The starting design is an antibody Fv modelled against a bacterial cold-shock protein. Its heavy chain (HC) sits on a patch of strands and an adjoining acidic loop, while its light chain (LC) reaches over a cluster of aromatic side chains.

Target sequence: MATGTVKWFNASKGFGFIASQDFPKDVFVHITAVKNAGLETLEEGQMVEFDAEPDRKDPSRTSAQNLKAI

Starting design: VH: EVQLVQSGAEVKKPGASVKVSCKASGYILTKHFMHWVRQAPGQGLEWIGYINPRNGLATYRRKFQGRVTMTADTSTSTVYMELSSLRSEDTAVYYCARRLSQSSSDLFAYWGQGTLVTVSS VL: DVQVTQSPSSLSASVGDRVTITCRSSQSLTSEYGMNLLSWYLHKPGKAPQLLIYEASTRASGVPDRFSGSGSGTDFTLTISSLQPEDFATYYCQQSLDTPLTFGQGTKVEIK

Modelled complex:
Amino acid sequence: MATGTVKWFNASKGFGFIASQDFPKDVFVHITAVKNAGLETLEEGQMVEFDAEPDRKDPSRTSAQNLKAI
Amino acid sequence: EVQLVQSGAEVKKPGASVKVSCKASGYILTKHFMHWVRQAPGQGLEWIGYINPRNGLATYRRKFQGRVTMTADTSTSTVYMELSSLRSEDTAVYYCARRLSQSSSDLFAYWGQGTLVTVSS
Amino acid sequence: DVQVTQSPSSLSASVGDRVTITCRSSQSLTSEYGMNLLSWYLHKPGKAPQLLIYEASTRASGVPDRFSGSGSGTDFTLTISSLQPEDFATYYCQQSLDTPLTFGQGTKVEIK
């Protein structure tokens, strides 16, 4: 589990990014991961825990899974 | 209405430090990152970094790492940027800036009025 | 780091002219997620920068229709369809794909 802070999340477009000191690039987060965590959206500055996996569309970036608000 | 009001102009000597304040109103400080951007005379805009006022964690552009410190005081809705070991090339107007709500990127819709910091020997 | 470069560095124009400014990025700013992560600002001496365009083509609130943005990938354009007296300023593009956030070097639009 890594931790990070939501940089922004656009619920209408269905994705956002998390800033984490564990990764060189911002971590992608899809609305599916947000809804799977029982949330409707994420707020800028919100702290989260997540599992990181390689992003399928941009291999230089990671995607967040198993999201948990903290 | 969102407003960002900065502290007044400063004149400093090389080697000194400067601390610029940015008081936010019209929103809850902890709901948004605060960014800092500067413009040296005859130069373009240069991003310095941002702070998350919610947890006090900041990210700095590499060239400023070790010389810049950003802090937030949520009780006064104020963020601060301190730049140490000043050089003449640090002479610039310093701005705090906040992103547009509900947008899809780090784009700055709200800016402070700017603080001129002059570093001269 | 992602770099953005504007062209031209300066230009002279008259009221009523069509003005075009380009911004070229060292990396594609069209993300795999469908976003063009490029903004445009207007900046006058003694004033704070003003957001004009974000997401390459969306006008910010209160920005006149004469300002438009276009482009994708690495090439972006700001167009002022009919230059007004208040439009003489320096214009900056800014990428927001990754930190550090970076601005173009600026394009100064001068009267004449």

Nothing here was measured: all structures and outcomes are computed predictions. Numbering runs sequentially along each chain rather than following an antibody scheme. Binder residues are marked HC or LC, and unmarked residues belong to the target.

At the start, HC His32, HC Phe33 and HC Arg99 converge on the target's Glu44, and HC Asp106 forms a salt bridge with Lys7. LC Tyr33 lies against Phe15, Phe17 and Phe28, with LC Met35 beside Lys13 and Phe15.

## HC F33L

The HC F33L mutant is predicted to bind far more strongly than the starting design. In CDR-H1, the phenylalanine touched Thr5, Lys7, Glu44 and Gly45. Leucine gives up Thr5 and Lys7 but keeps the rest, including a hydrogen bond from its backbone to Glu44.

HC Arg99 and HC Gln102 gain hydrogen bonds to the backbones of Lys7 and Glu44, respectively, although LC Tyr33 loses Phe17 and Asp55. The smaller side chain may let CDR-H3 settle against the target. This mutation is carried forward.

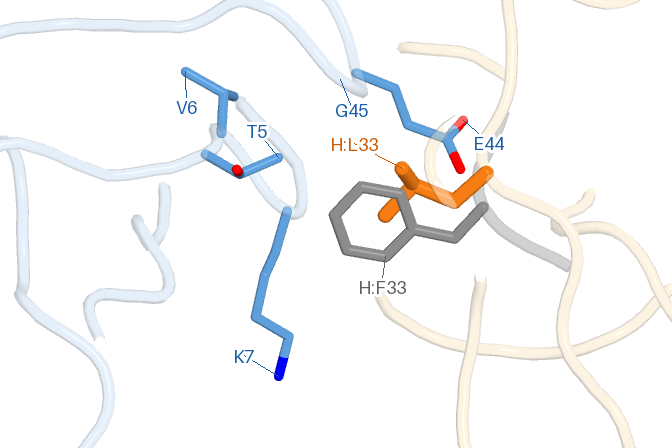
HC F33L near Thr5, Lys7, Glu44 and Gly45, with the old side chain in gray, the new one in orange and target residues in blue. Dashes in these pictures mark polar contacts in a single prediction; some don't hold up in repeat predictions, and the text doesn't count them.

## LC S31D and LC T99S

Together, LC S31D and LC T99S are expected to lower affinity sharply relative to the best design so far. In CDR-L1, aspartate touches Phe15 as serine did. In CDR-L3, the new serine keeps threonine's hydrogen bond to Lys7 but drops the one to Asp26. Either that loss or a charge beside an aromatic ring could be costly, and the pair does not separate them.

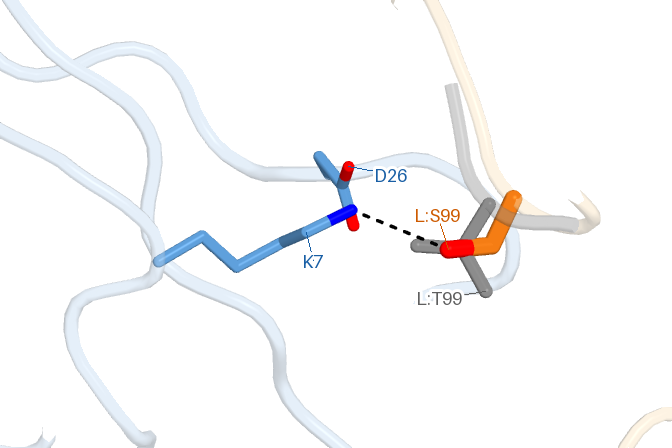
LC T99S with the target's Lys7 and Asp26.

## HC K31Y

HC K31Y greatly weakens predicted affinity. The CDR-H1 lysine formed a salt bridge with Glu43 in the acidic loop, which neutral tyrosine cannot reproduce. The mutant cannot be placed reliably on the target, so the lost charge pairing is only a likely explanation.

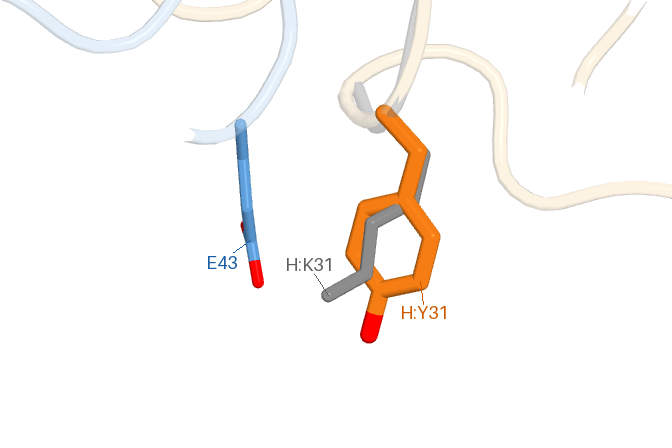
HC K31Y beside Glu43, with the mutant laid onto the earlier design's pose.

## HC R99T and LC T30Y

For HC R99T with LC T30Y, the computed verdict is a large loss. The CDR-H3 arginine paired with Glu44, lay against Trp8 and hydrogen-bonded to the Lys7 backbone, whereas LC Thr30 in CDR-L1 had no lasting contact. No dependable binding geometry emerges for the mutant. Removing the arginine is the more obvious suspect, but the tyrosine may contribute.

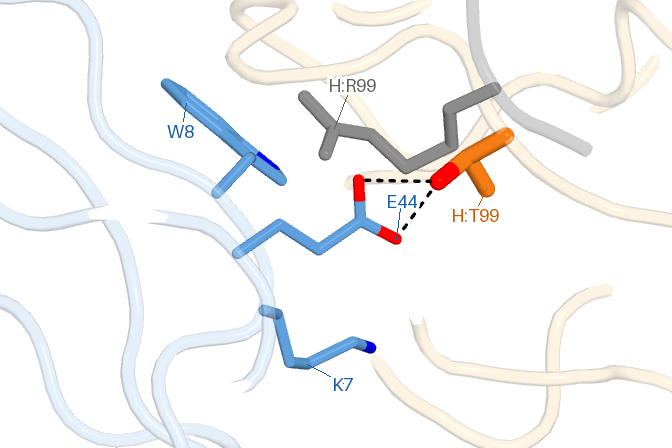
HC R99T with the target's Lys7, Trp8 and Glu44.

## LC D98Y

With LC D98Y, modelled affinity worsens. The CDR-L3 aspartate made a salt bridge with Arg61 and a hydrogen bond to the Asp26 backbone, despite sitting near that residue's negative charge. Tyrosine loses these bonds and rests against Pro24 and Lys25. The polar interactions seem to be worth more than added bulk and relief from repulsion.

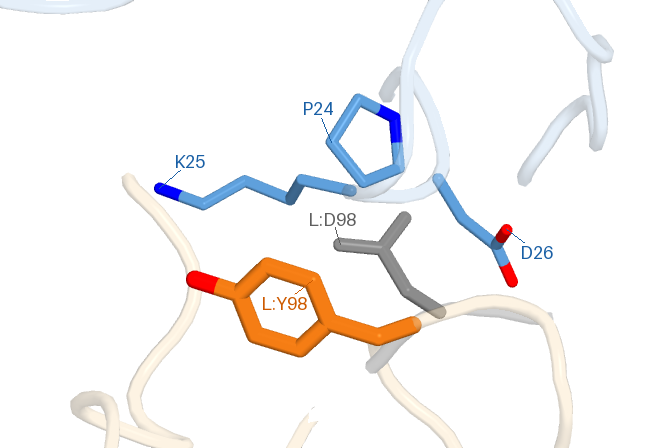
LC D98Y near Pro24, Lys25 and Asp26, with the old binder laid onto the new pose.

## HC R99H

The predicted outcome of HC R99H is a large loss of binding. Histidine is shorter than arginine and mostly uncharged at neutral pH, so it probably cannot sustain the salt bridge from CDR-H3 to Glu44. The mutant's placement is too uncertain to show what it touches instead.

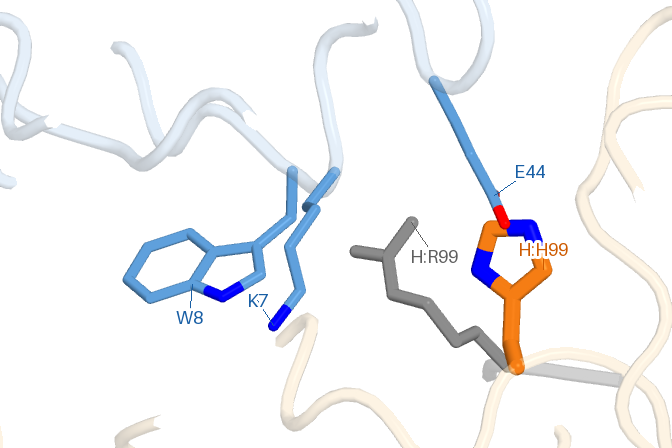
HC R99H near Lys7, Trp8 and Glu44, with the mutant laid onto the earlier design's pose.

## HC L33Y

The HC L33Y mutant is predicted to bind far less strongly than the best design so far. Tyrosine keeps leucine's contacts, reaches Lys7 and hydrogen-bonds to the Val6 backbone. However, the binder shifts, and HC Arg99 and HC Gln102 lose their hydrogen bonds to the target's backbone. The ring appears to gain its contacts at the expense of CDR-H3.

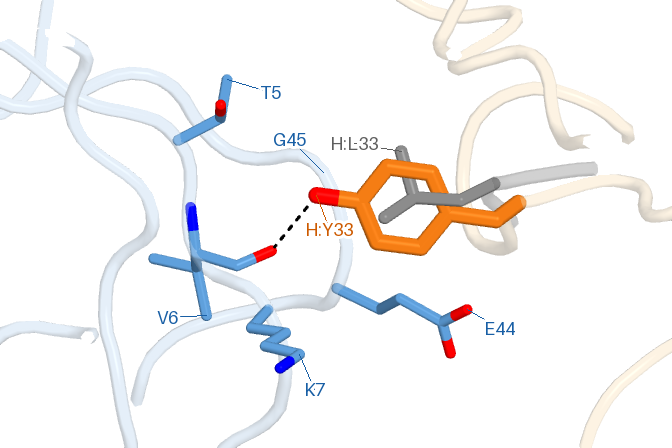
HC L33Y among Val6, Lys7, Glu44 and Gly45.

## HC L33W

HC L33W is expected to lower affinity steeply. Tryptophan spreads over Thr5, Lys7, Ala19 and Glu44 and bonds to the Val6 backbone. Again the binder moves and the same CDR-H3 hydrogen bonds disappear. Phenylalanine, tyrosine and tryptophan all fare much worse than leucine, which suggests that an aromatic ring is too bulky here.

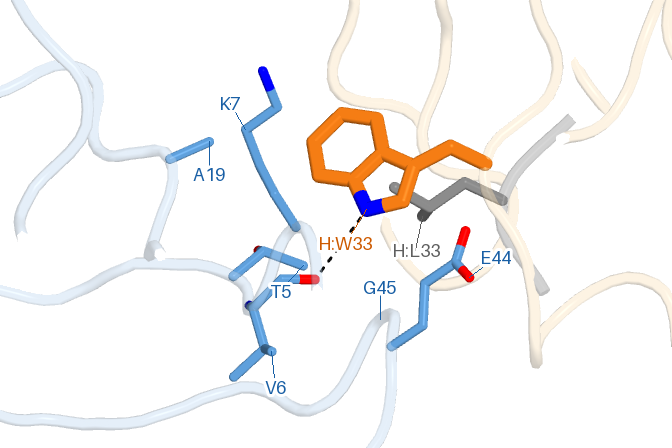
HC L33W among Thr5, Val6, Lys7, Ala19 and Glu44.

## HC R54W

HC R54W severely weakens computed affinity. From CDR-H2, arginine formed a salt bridge with Glu43, bonded to the Glu44 backbone and lay along Gly45 and Gln46. The mutant has no trustworthy docked arrangement. A rigid, neutral ring is probably a poor substitute for a flexible positive side chain at this acidic loop.

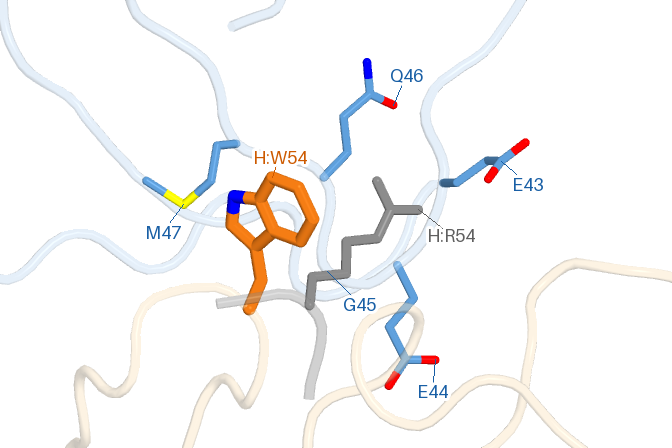
HC R54W beside the target stretch from Glu43 to Met47.

## HC N55D

For HC N55D, the predicted verdict is a loss. This CDR-H2 residue only grazes Met47, whether it is asparagine or aspartate. Elsewhere, HC Leu33 loses Gly45 and HC Arg99 loses its bond to the Lys7 backbone. The local contacts do not explain the result, though negative charge may be unwelcome near the acidic loop.

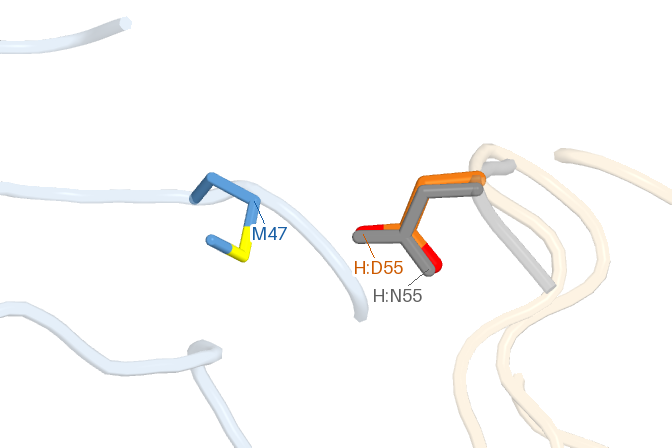
HC N55D with the target's Met47.

## HC R99K

With HC R99K, predicted affinity improves. Lysine preserves the salt bridge and close contact with Glu44, but in this model it lacks arginine's contacts with Trp8 and the Lys7 backbone. The contacts alone do not account for the gain. Perhaps a slimmer side chain delivers the same charge with less crowding. The mutation joins HC F33L in the best design so far.

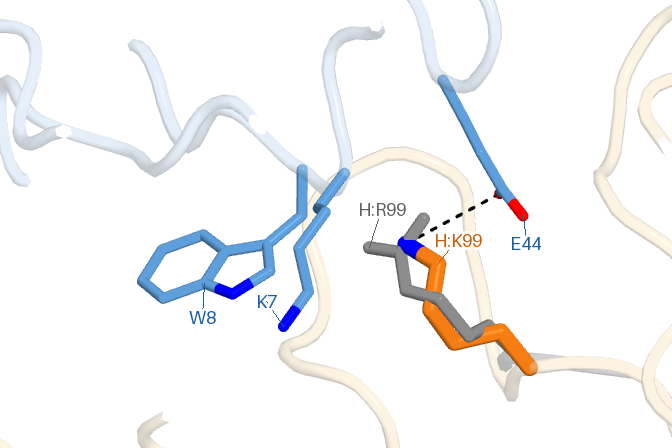
HC R99K with the target's Lys7, Trp8 and Glu44.

## HC N52W

The computed outcome of HC N52W is a large loss of binding. The CDR-H2 asparagine sat against Gly45 and hydrogen-bonded to its backbone. Glycine allows a close approach, which may leave no room for tryptophan, although the mutant cannot be positioned well enough to confirm a clash.

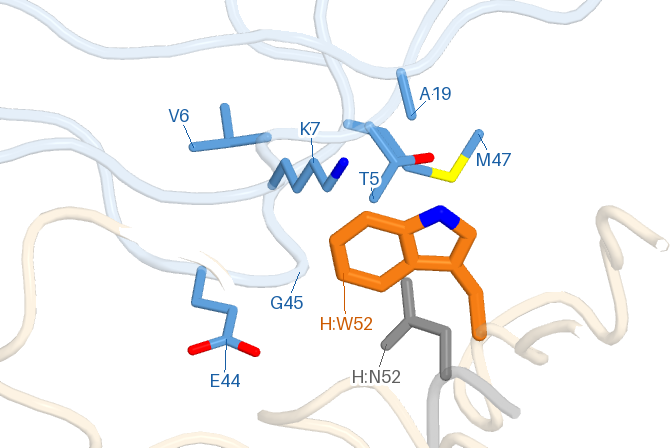
HC N52W with target residues including Thr5, Lys7, Glu44, Gly45 and Met47.

## HC L33N and LC M35F

The mutant combining HC L33N and LC M35F is predicted to bind far less strongly than the best design so far. HC Leu33 touched Glu44 and Gly45, while LC Met35 in CDR-L1 lay among Trp8, Lys13 and Phe15. One mutation adds polarity and the other a rigid ring. With the new geometry unresolved, neither can be singled out.

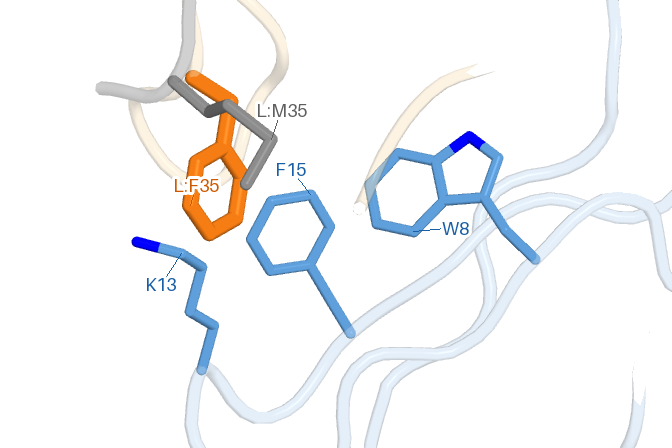
LC M35F near Trp8, Lys13 and Phe15, with the mutant laid onto the earlier design's pose.

## HC N55D and LC G34L

HC N55D with LC G34L is expected to lower affinity. The aspartate again just brushes Met47, and LC position 34 makes no stable contact as glycine or leucine. Nearby, LC Glu32 loses its hold on Phe28 and Lys57, so replacing glycine may reshape CDR-L1. Since HC N55D was already unfavorable alone, the leucine's share is unclear.

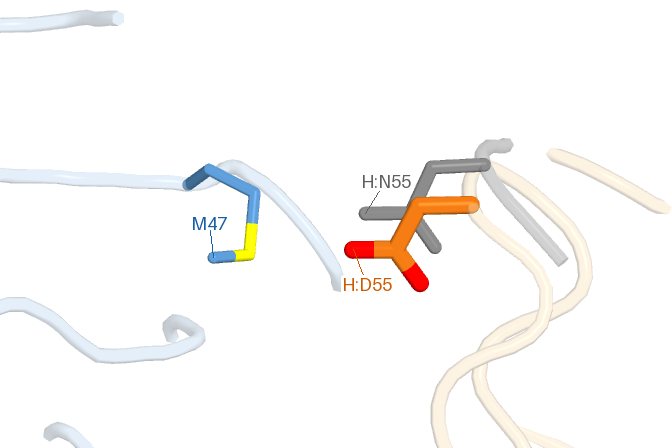
HC N55D, from the double mutant, beside Met47.

## LC E32Y and LC L37F

Pairing LC E32Y with LC L37F improves predicted affinity. The CDR-L1 glutamate touched Phe28 and Lys57 but held its negative charge close to Asp55. Tyrosine hydrogen-bonds to Asp55 instead and extends the contact across Phe15 and Phe17. In the same loop, phenylalanine rests against Trp8 and Phe17, which leucine scarcely reached.

Both rings plausibly suit this aromatic surface, though neither is tested alone. The gain comes despite HC Asp106 now lying near the like charge of Asp26. Both mutations are carried forward.

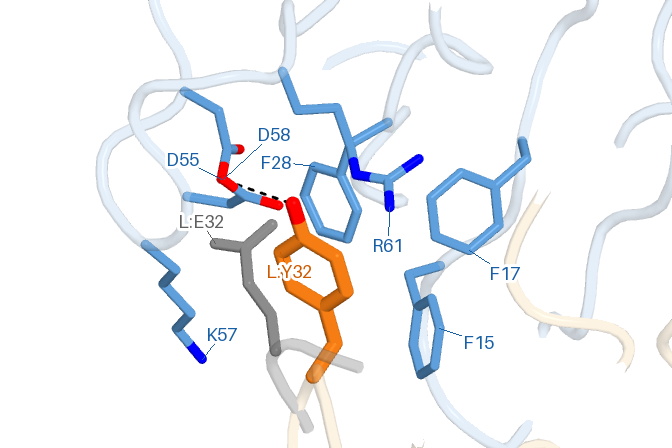
LC E32Y with Phe15, Phe17, Phe28, Asp55 and Lys57.

## LC M35E

For LC M35E, the modelled verdict is a loss. Glutamate gains a salt bridge with Lys13 but gives up methionine's contact with Trp8, and LC Tyr32 comes away from Phe15 and Phe17. The new charge pair apparently does not repay the disturbance to the nonpolar packing.

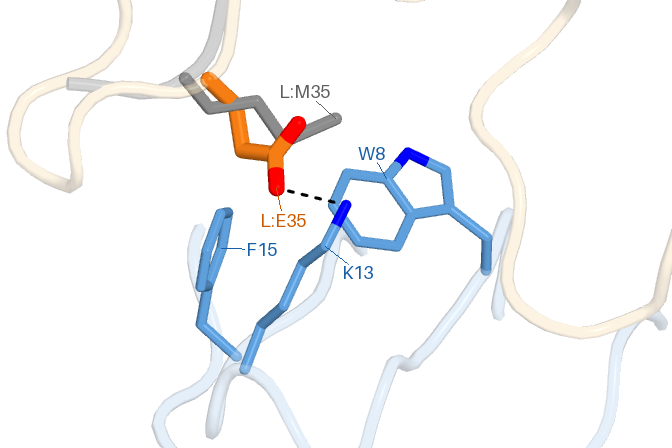
LC M35E with the target's Trp8, Lys13 and Phe15.

## HC Y50S

With HC Y50S, expected affinity worsens. The CDR-H2 tyrosine leaned against Lys7, whereas serine makes no sustained contact. LC Asp98 and LC Thr99 gain hydrogen bonds to the Asp26 backbone and Lys7, respectively, but these seem not to make up for the missing ring.

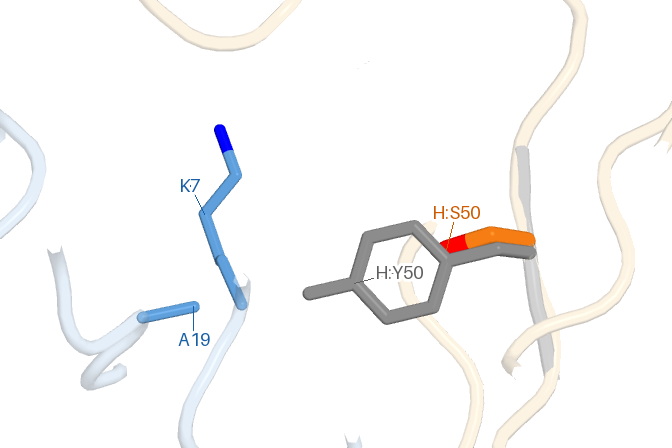
HC Y50S with the target's Lys7 and Ala19.

## HC Y50D

The predicted outcome of HC Y50D is a large loss of binding. Aspartate might look like a partner for Lys7, but it forms no lasting contact with the target. Like serine, it removes the ring's packing, and an unpaired charge at the interface may explain the heavier penalty.

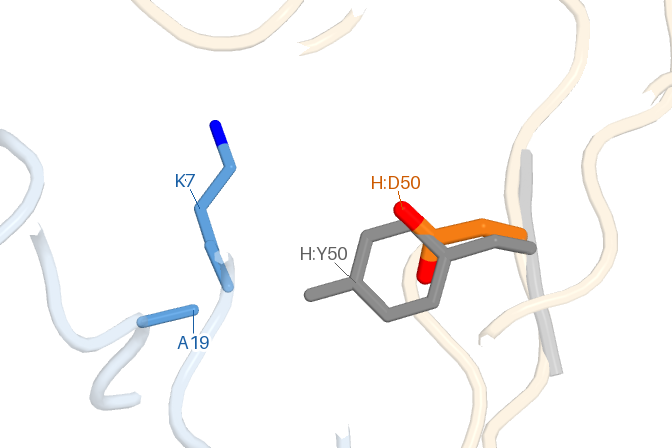
HC Y50D with the target's Lys7 and Ala19.

## The resulting design

The best design overall carries HC F33L, HC R99K, LC E32Y and LC L37F. It is predicted to bind far better than the start, and its interface is modelled with confidence.

Final design: VH: EVQLVQSGAEVKKPGASVKVSCKASGYILTKHLMHWVRQAPGQGLEWIGYINPRNGLATYRRKFQGRVTMTADTSTSTVYMELSSLRSEDTAVYYCARKLSQSSSDLFAYWGQGTLVTVSS VL: DVQVTQSPSSLSASVGDRVTITCRSSQSLTSYYGMNFLSWYLHKPGKAPQLLIYEASTRASGVPDRFSGSGSGTDFTLTISSLQPEDFATYYCQQSLDTPLTFGQGTKVEIK

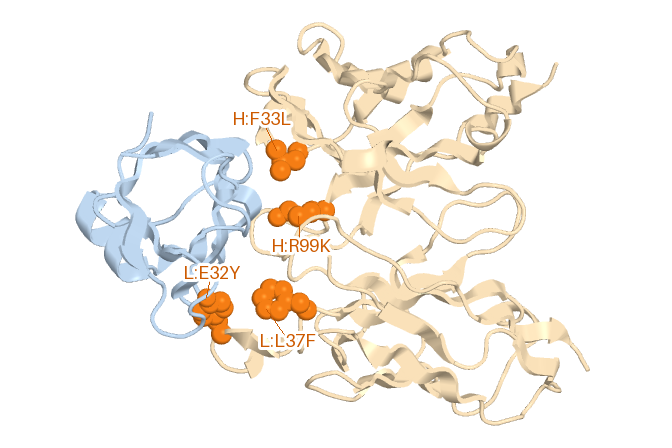
The whole final complex, with the target in pale blue, the binder in pale orange and side chains that differ from the start as orange spheres.

## What this target wants from a binder

At the acidic loop of Glu43 and Glu44, the predictions favor flexible positive side chains: HC Lys31, HC Arg54 and HC Lys99, where lysine outranks arginine. Alongside them, they favor modest size, with leucine at HC position 33 and a hydrogen-bonding asparagine at HC position 52. Lys7 is best met by the ring of HC Tyr50, with HC Asp106 supplying a salt bridge.

Over the aromatic surface of Trp8, Phe15, Phe17 and Phe28, the predictions favor the rings of LC Tyr32 and LC Phe37 as a pair, together with nonpolar LC Met35. Nearby, they favor an acidic LC Asp98 to pair with Arg61.

They argue against aromatic replacements at HC positions 31, 33, 52 and 54, against removing the positive charge at HC position 99, and against acids at HC positions 50 and 55 or LC position 35. They also disfavor side chains that add contacts of their own while displacing those of their neighbors.